Q: A phenylalanine sits amid the helical surface where this minibinder meets its target, the flagellar protein FliJ from Sphingomonadales.

The target sequence is: MAAERARLHRLQRLERVRAIARHQAAREAAQAEGTLAQLEALAERTRRMAEEYRGRTAQTDGLELRQLGQFVSGLSGISTTTRGDAAQARELADRKQQELALAERRRAAVEDRARGEQRTLDQRRAPLALDGRRRLGTPLE

The 63-residue starting binder is: MTPAERRESRRNQRRLRRALDELYASGRAQNKPRALLRYAEEAARGGDITDEMADDLIALLRS

The two are predicted to dock like this:
Amino acid sequence: MAAERARLHRLQRLERVRAIARHQAAREAAQAEGTLAQLEALAERTRRMAEEYRGRTAQTDGLELRQLGQFVSGLSGISTTTRGDAAQARELADRKQQELALAERRRAAVEDRARGEQRTLDQRRAPLALDGRRRLGTPLE
Amino acid sequence: MTPAERRESRRNQRRLRRALDELYASGRAQNKPRALLRYAEEAARGGDITDEMADDLIALLRS
Repeated sequence: MAAERARLHRLQRLERVRAIARHQAAREAAQAEGTLAQLEALAERTRRMAEEYRGRTAQTDGLELRQLGQFVSGLSGISTTTRGDAAQARELADRKQQELALAERRRAAVEDRARGEQRTLDQRRAPLALDGRRRLGTPLE
Repeated sequence: MTPAERRESRRNQRRLRRALDELYASGRAQNKPRALLRYAEEAARGGDITDEMADDLIALLRS
């Protein structure tokens, strides 16, 4: 009884620690996903602007055409390097999601073990208490 | 995967995670808009792009 109760309390404390770790992993995963989304949006917006300006080349005279070419080239370069950054951010985000999944599995495993210890303790104490509670009856008593 | 392999993989992932976090904390994700604003201003000042092109890029960065 005393040793079993002490084990249950250790499992409950461990579950709380793992719940905190799971919440931290969730915050880190959300931050990584936000960084990825920002980089993907920037890469796509700069790609679109490059395509829009590229479409103006047929209507631009020679003096401005050089400036247009430099702008399109600059935007295309920015989009390309930003997509490279997004690929690295995606790898980080995937790793953070894997860490979150592991943290939740670890928390759930301890929770399941604590429930099992609680049931064992309830079975050893419950027979005397249970006989008194429900015999007083719900129907017609 | 064995428990030992899982521990080694986690240590490697933590090391890589710190390196990537430092890269993005140095501001690649957050500082790219600032770098692009600087590019727009410097390129327009130098005549490499028009003021209209710079204004369009600045507006894109604010959206």

How do they fit together?

A: That phenylalanine, target F71, lies against binder I49, M53 and L57. Nearby, binder L36 touches target L42 and I78, while binder L60 rests on target R45, T46 and M49. Every structure and outcome here is computed, and none is measured.

Q: What does Q13R+N31Q do? Neither binder Q13, in helix 1, nor N31, in a loop, holds a steady target contact.

A: This variant comes out far ahead in the prediction and becomes the best design so far. The new residues make no steady contact either, but the pose shifts. Binder K32 gives up target L42, T82 and a salt bridge to D85, while binder P33 settles on target L42 and T82, and binder A35 on target T81. The benefit seems indirect and cannot be assigned to either edit.

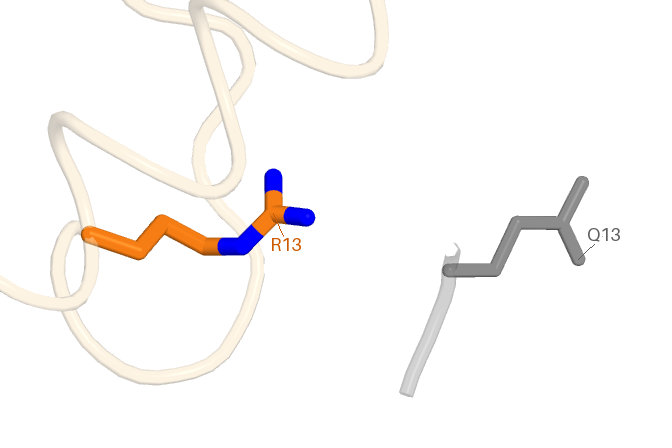
Q13R, with the old binder laid onto the new pose, the old side chain gray and the new orange; target residues, otherwise blue, are too distant to appear. Throughout, dashed lines are the polar contacts of just the one model drawn; some don't hold up in repeat predictions, and the text doesn't count them.

Q: Building on that, what about E5K+I49V+E52K? Binder E5 sits near the like-charged target E64, I49 now grazes target Q67, and E52 touches target Y53 and forms a salt bridge with R56.

A: The score is about level, so the edits are not kept. K5 grazes target E64, V49 grazes target Q67 and F71, and K52 makes a backbone hydrogen bond with target Y53. The salt bridge may be dispensable, or relief of the repulsion may offset its loss.

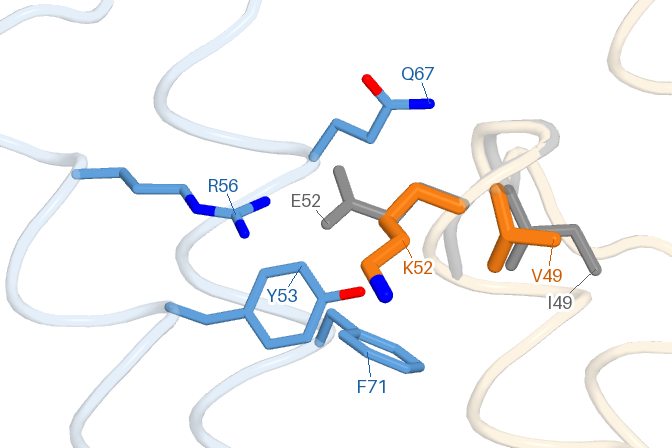
E52K and I49V with target Y53, R56, Q67 and F71.

Q: And Y39F+G47A+M53F? Binder Y39, in helix 2, lies on target F71, G74 and I78. G47 has no steady partner, and M53, in helix 3, meets target Y53, Q67, L68 and F71.

A: It is far inferior by the score. No reliable pose emerges, so new contacts are unknown. A rigid ring may not fit where flexible methionine does, or the loop may need its glycine.

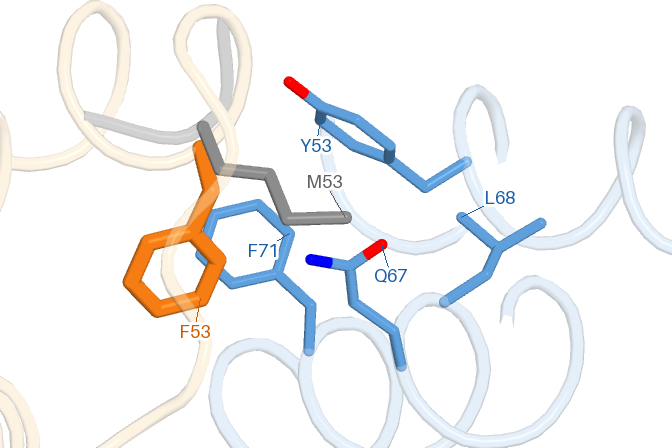
M53F laid onto the earlier pose, with target Y53, Q67, L68 and F71.

Q: How does L36V+Y39F fare? Both old residues touch target I78, and Y39 also covers target F71 and G74.

A: It roughly ties in the prediction and is not carried forward. V36 touches target L42 and I78, F39 keeps the tyrosine's partners, and binder P33 loses target T82. The hydroxyl appears unnecessary, which points to G47A or M53F in the previous variant.

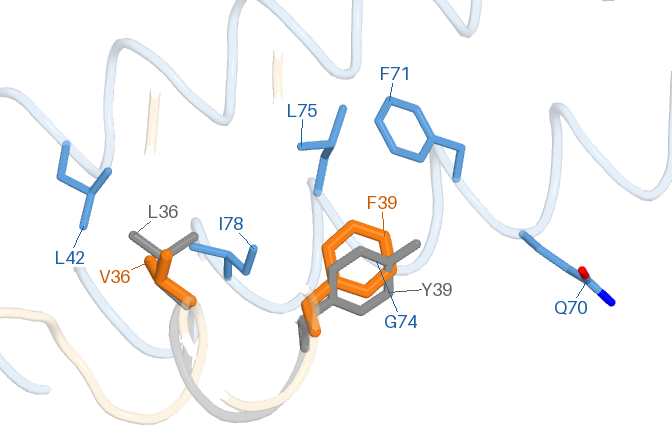
Y39F and L36V with target L42, F71, G74 and I78.

Q: What about M1H+L57A? Binder M1 brushes target L63, and L57 rests on target F71.

A: The score hardly moves, and the best design so far stands. H1 still brushes target L63, A57 has no steady contact, and binder D48 gains packing and a hydrogen bond with target Q67. The leucine's contact seems expendable or compensated.

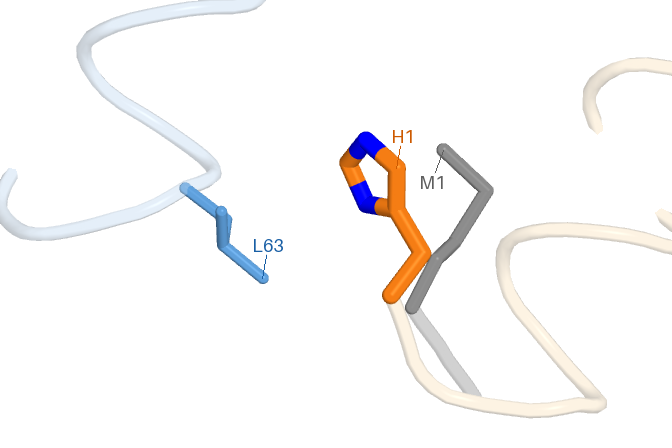
M1H beside target L63.

Q: What happens with S26T+P33A+E42R? Of these binder residues, only the loop's P33 holds steady contacts, with target L42 and T82.

A: This variant is superior by the score and becomes the best design so far. A33 only skims target L39, L42 and T82, while T26 and R42 have no steady partners. Binder L36 gains target L42, and binder D56 loses its packing against target Y53. Removing proline may let helix 2 settle differently, though no edit is isolated.

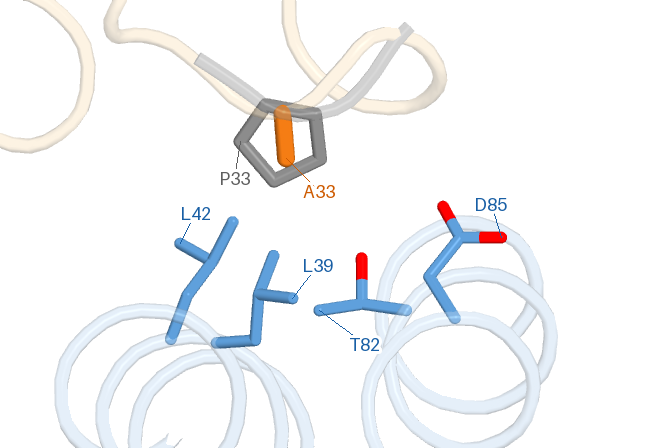
P33A with target L39, L42, T82 and D85.

Q: From there, what of S9Y+L36E+L60I? Binder S9 grazes target Q67, L36 touches target L42 and I78, and L60 meets target R45, T46 and M49.

A: It falls far behind in the prediction. Y9 has no steady contact, E36 retains only target I78, and I60 keeps the leucine's partners. Placing a carboxylate against a hydrophobic patch is a likely cost.

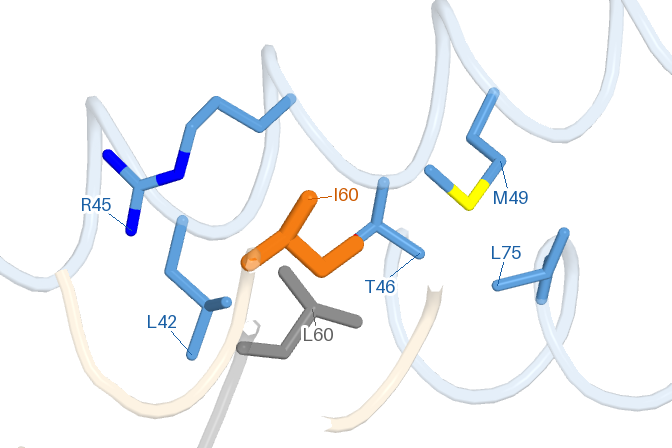
L60I with target L42, R45, T46, M49 and L75.

Q: And D56F+A59Q+L60Q, all in helix 3? Binder D56 touches target M49 and hydrogen-bonds to Y53, A59 skims target R45, and L60 lies on target R45, T46 and M49.

A: By the score it is far inferior, and its placement is uncertain. Removing the aspartate's hydrogen bond or making the leucine's position polar could each unseat this helix.

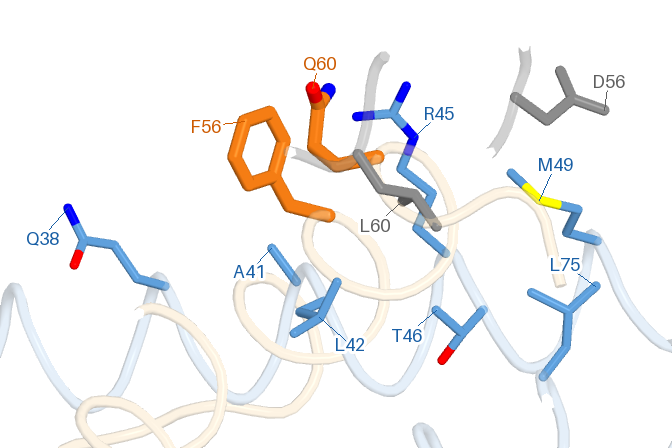
L60Q and D56F laid onto the earlier pose, with target L42, R45, T46 and M49.

Q: What do the loop edits D48E+I49K do? Binder D48 has a backbone hydrogen bond with target Q67, which I49 lightly touches.

A: The prediction puts this variant far behind, with no dependable pose. Those sparse contacts do not explain so large a drop, though the loop's shape may matter.

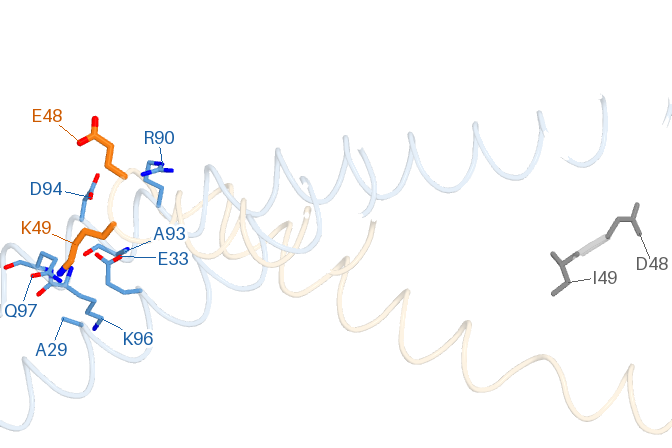
D48E and I49K laid onto the earlier pose, with target E33, R90, D94 and K96.

Q: How about A35H+E52I? Binder A35 sits against target I78 and T81, and E52 engages target Y53 and R56.

A: That pair is far inferior by the score. H35 keeps only target T81, I52 has a backbone hydrogen bond with target Y53 but no salt bridge, and binder D48 gains packing on target Q67. Histidine may be too bulky to sit as closely as alanine.

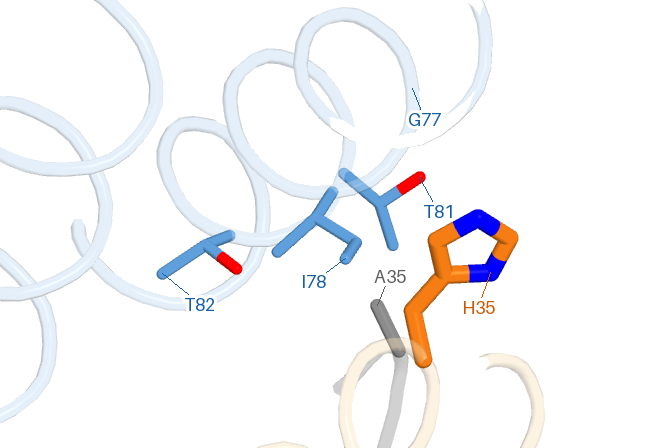
A35H with target G77, I78, T81 and T82.

Q: And T50H+M53I? Binder T50 brushes target Q67 from the loop, while M53 nestles among target Y53, L68 and F71.

A: It comes out far behind in the prediction. H50 still brushes target Q67, but I53 misses target L68. Among other rearrangements, binder L57 leaves target F71. Branched isoleucine may lack methionine's reach, although T50H could contribute.

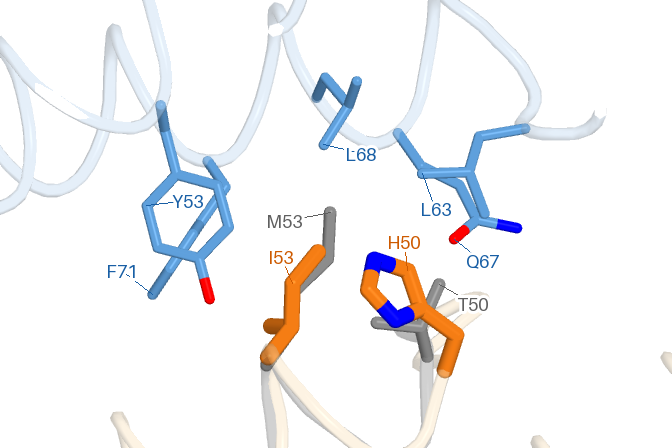
M53I and T50H with target Y53, Q67, L68 and F71.

Q: What comes of A35Y+E52W+S63Y? Binder A35 touches target I78 and T81, E52 engages target Y53 and R56, and the terminal S63 hydrogen-bonds to target R45.

A: The result is inferior by the score. On the target, Y35 reaches G77, I78 and T81, W52 reaches Y53, L68 and F71, and Y63 reaches A41, L42 and R45. However, the salt bridge and the hydrogen bonds to target R45 and Q67 go, and binder M53 loses target Y53. The added rings seem to displace better-fitting interactions.

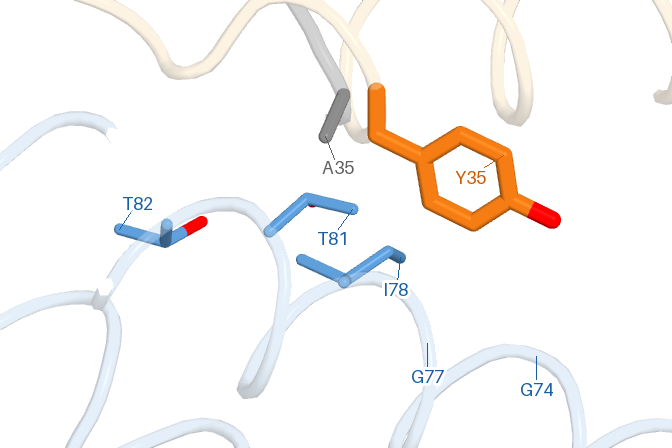
A35Y with target G74, G77, I78 and T81.

Q: What about E5R+M53Q? Binder E5 is near target E64, and M53 contacts target Y53, L68 and F71.

A: It draws about level in the prediction and is not adopted. R5 grazes target E64 and Q67. Q53 keeps target Y53 and F71 and adds a hydrogen bond to Q67. Glutamine resembles methionine in length and flexibility, and that bond may make up for losing target L68.

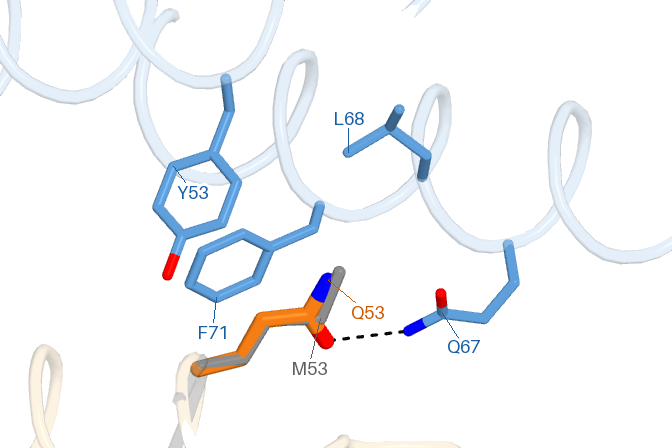
M53Q with target Y53, Q67, L68 and F71.

Q: And L36M+T50L? Binder L36 lies on target L42 and I78, and T50 just reaches target Q67.

A: This one is far inferior by the score. M36 keeps both partners and L50 leans on target Q67, but binder A35 loses target I78 and binder D48 loses its backbone hydrogen bond. Either replacement may nudge its neighbours out of place.

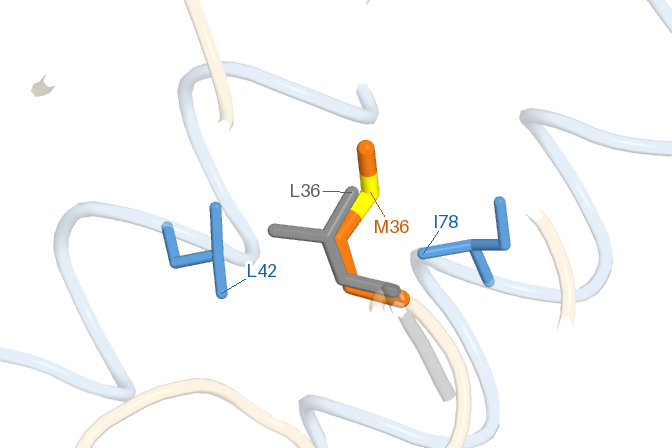
M36, from the edit L36M, with target L42 and I78.

Q: How does Y39I+I49Q+L57R do? Binder Y39 covers target F71, G74 and I78, I49 skims target Q67, and L57 also meets target F71.

A: It lands far behind in the prediction, without a trustworthy pose. Removing a ring and introducing a charge around target F71 plausibly spoils its hydrophobic surroundings.

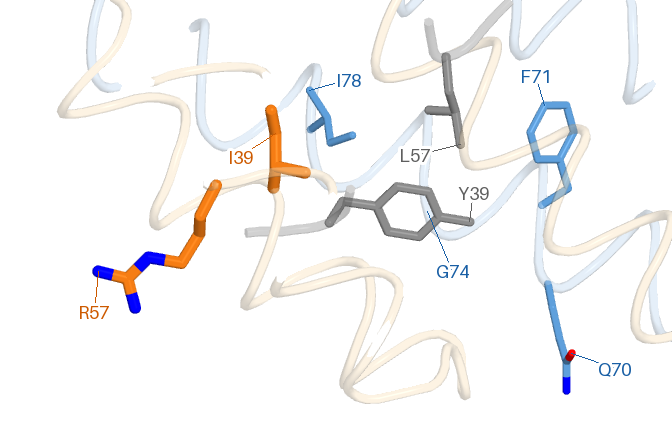
Y39I and L57R laid onto the earlier pose, with target Q70, F71, G74 and I78.

Q: What of E52W+D56Y? Both binder acids engage target Y53, with E52 also pairing with target R56 and D56 touching target M49.

A: The variant is far inferior by the score, and no clear pose shows its contacts. Two large rings may crowd target Y53 while sacrificing the acids' polar bonds.

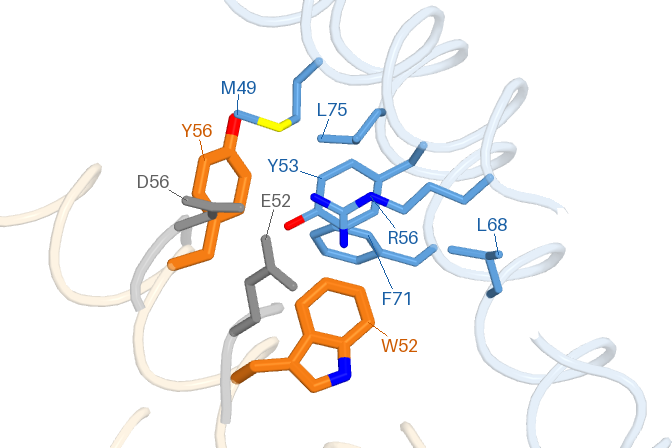
D56Y and E52W laid onto the earlier pose, with target M49, Y53, R56 and F71.

Q: And A35S+E52D+M53I? Binder A35 meets target I78 and T81, E52 meets target Y53 and R56, and M53 meets target Y53, L68 and F71.

A: In the prediction it trails far behind, its pose unresolved. Isoleucine at 53 is again a suspect, but serine's polarity or aspartate's shorter reach could also matter.

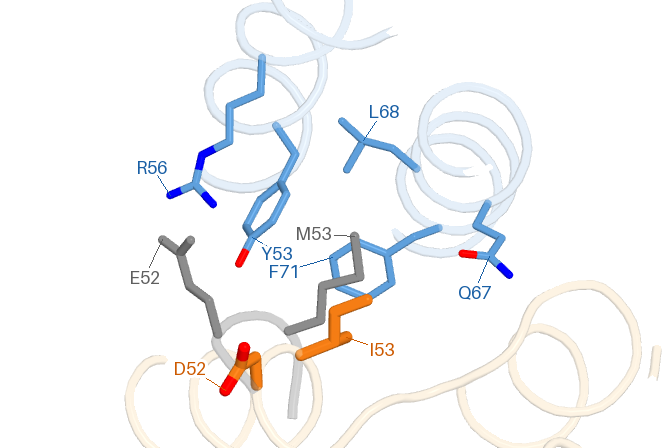
M53I and E52D laid onto the earlier pose, with target Y53, R56, L68 and F71.

Q: What does E5I+L36P+Y39H do? Binder E5 neighbours target E64, L36 touches target L42 and I78, and Y39 spans target F71, G74 and I78.

A: It proves far inferior by the score. I5 has no steady contact, P36 keeps both partners, and H39 loses target F71. Proline probably strains helix 2, and histidine offers a smaller, more polar ring.

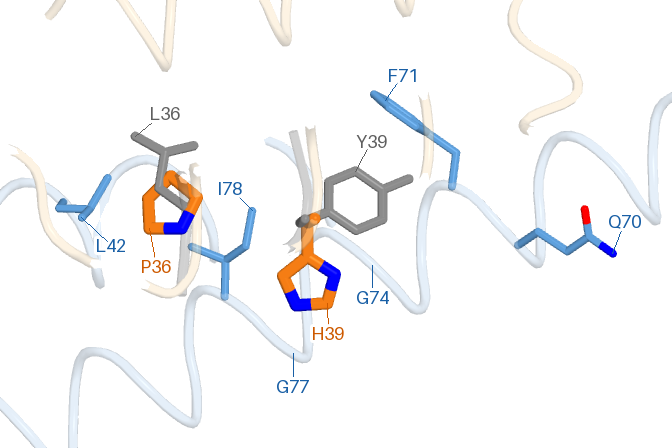
Y39H and L36P with target L42, F71, G74 and I78.

Q: How about A4S+I49P+M53I? Binder A4 has no steady partner, I49 grazes target Q67, and M53 rests on target Y53, L68 and F71.

A: It comes out far behind in the prediction and cannot be placed with confidence. Proline may distort the loop. Every variant containing M53I fares poorly, though that edit never appears alone.

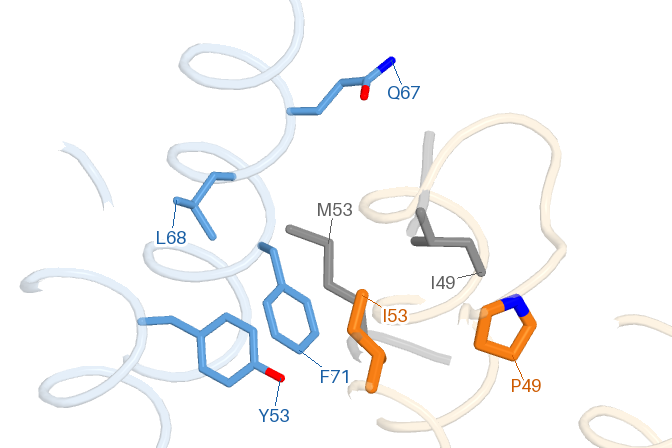
M53I and I49P laid onto the earlier pose, with target Y53, Q67, L68 and F71.

Q: Which design is best overall?

A: The one carrying Q13R+S26T+N31Q+P33A+E42R is far superior to the start by the score, with a confidently predicted interface. None of its edited residues makes a firm target contact, so they probably act through the binder's shape and seating.

Its sequence is: MTPAERRESRRNRRRLRRALDELYATGRAQQKARALLRYAERAARGGDITDEMADDLIALLRS

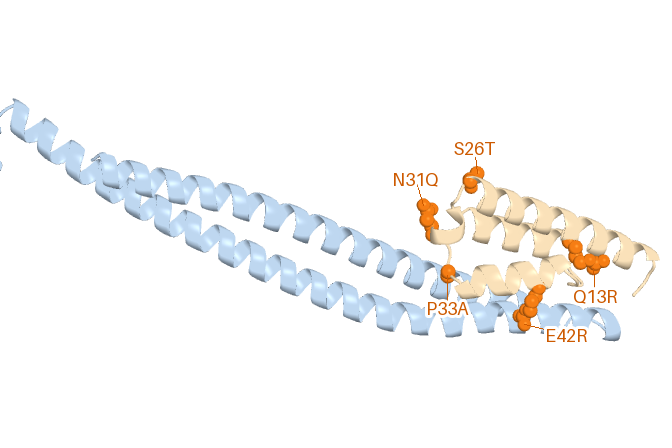
The final complex, with the target pale blue, the binder pale orange and side chains that differ from the start as orange spheres.

Q: What does this target want from a binder?

A: The predictions favor closely fitted hydrophobic contacts from helices 2 and 3, though combined edits leave each position's role an inference. On helix 2, they favor a small alanine at 35 against target I78 and T81, leucine or valine at 36 against target L42 and I78, and tyrosine or phenylalanine at 39 over target F71 and G74.

On helix 3, they favor flexible methionine or glutamine at 53 beside target Y53 and F71, aspartate at 56 to hydrogen-bond with target Y53, and leucine at 60 against target R45, T46 and M49. Binder E52 pairs with target R56 and binder L57 touches target F71, but variants with lysine at 52 or alanine at 57 hold level.

The predictions disfavor variants with extra bulk at 35, aromatics at 52, 53 or 56, isoleucine at 53, charge at 36 or 57, proline at 36, and most changes to the binder's 48–50 loop. Adding contacts with larger side chains is not enough to improve predicted binding.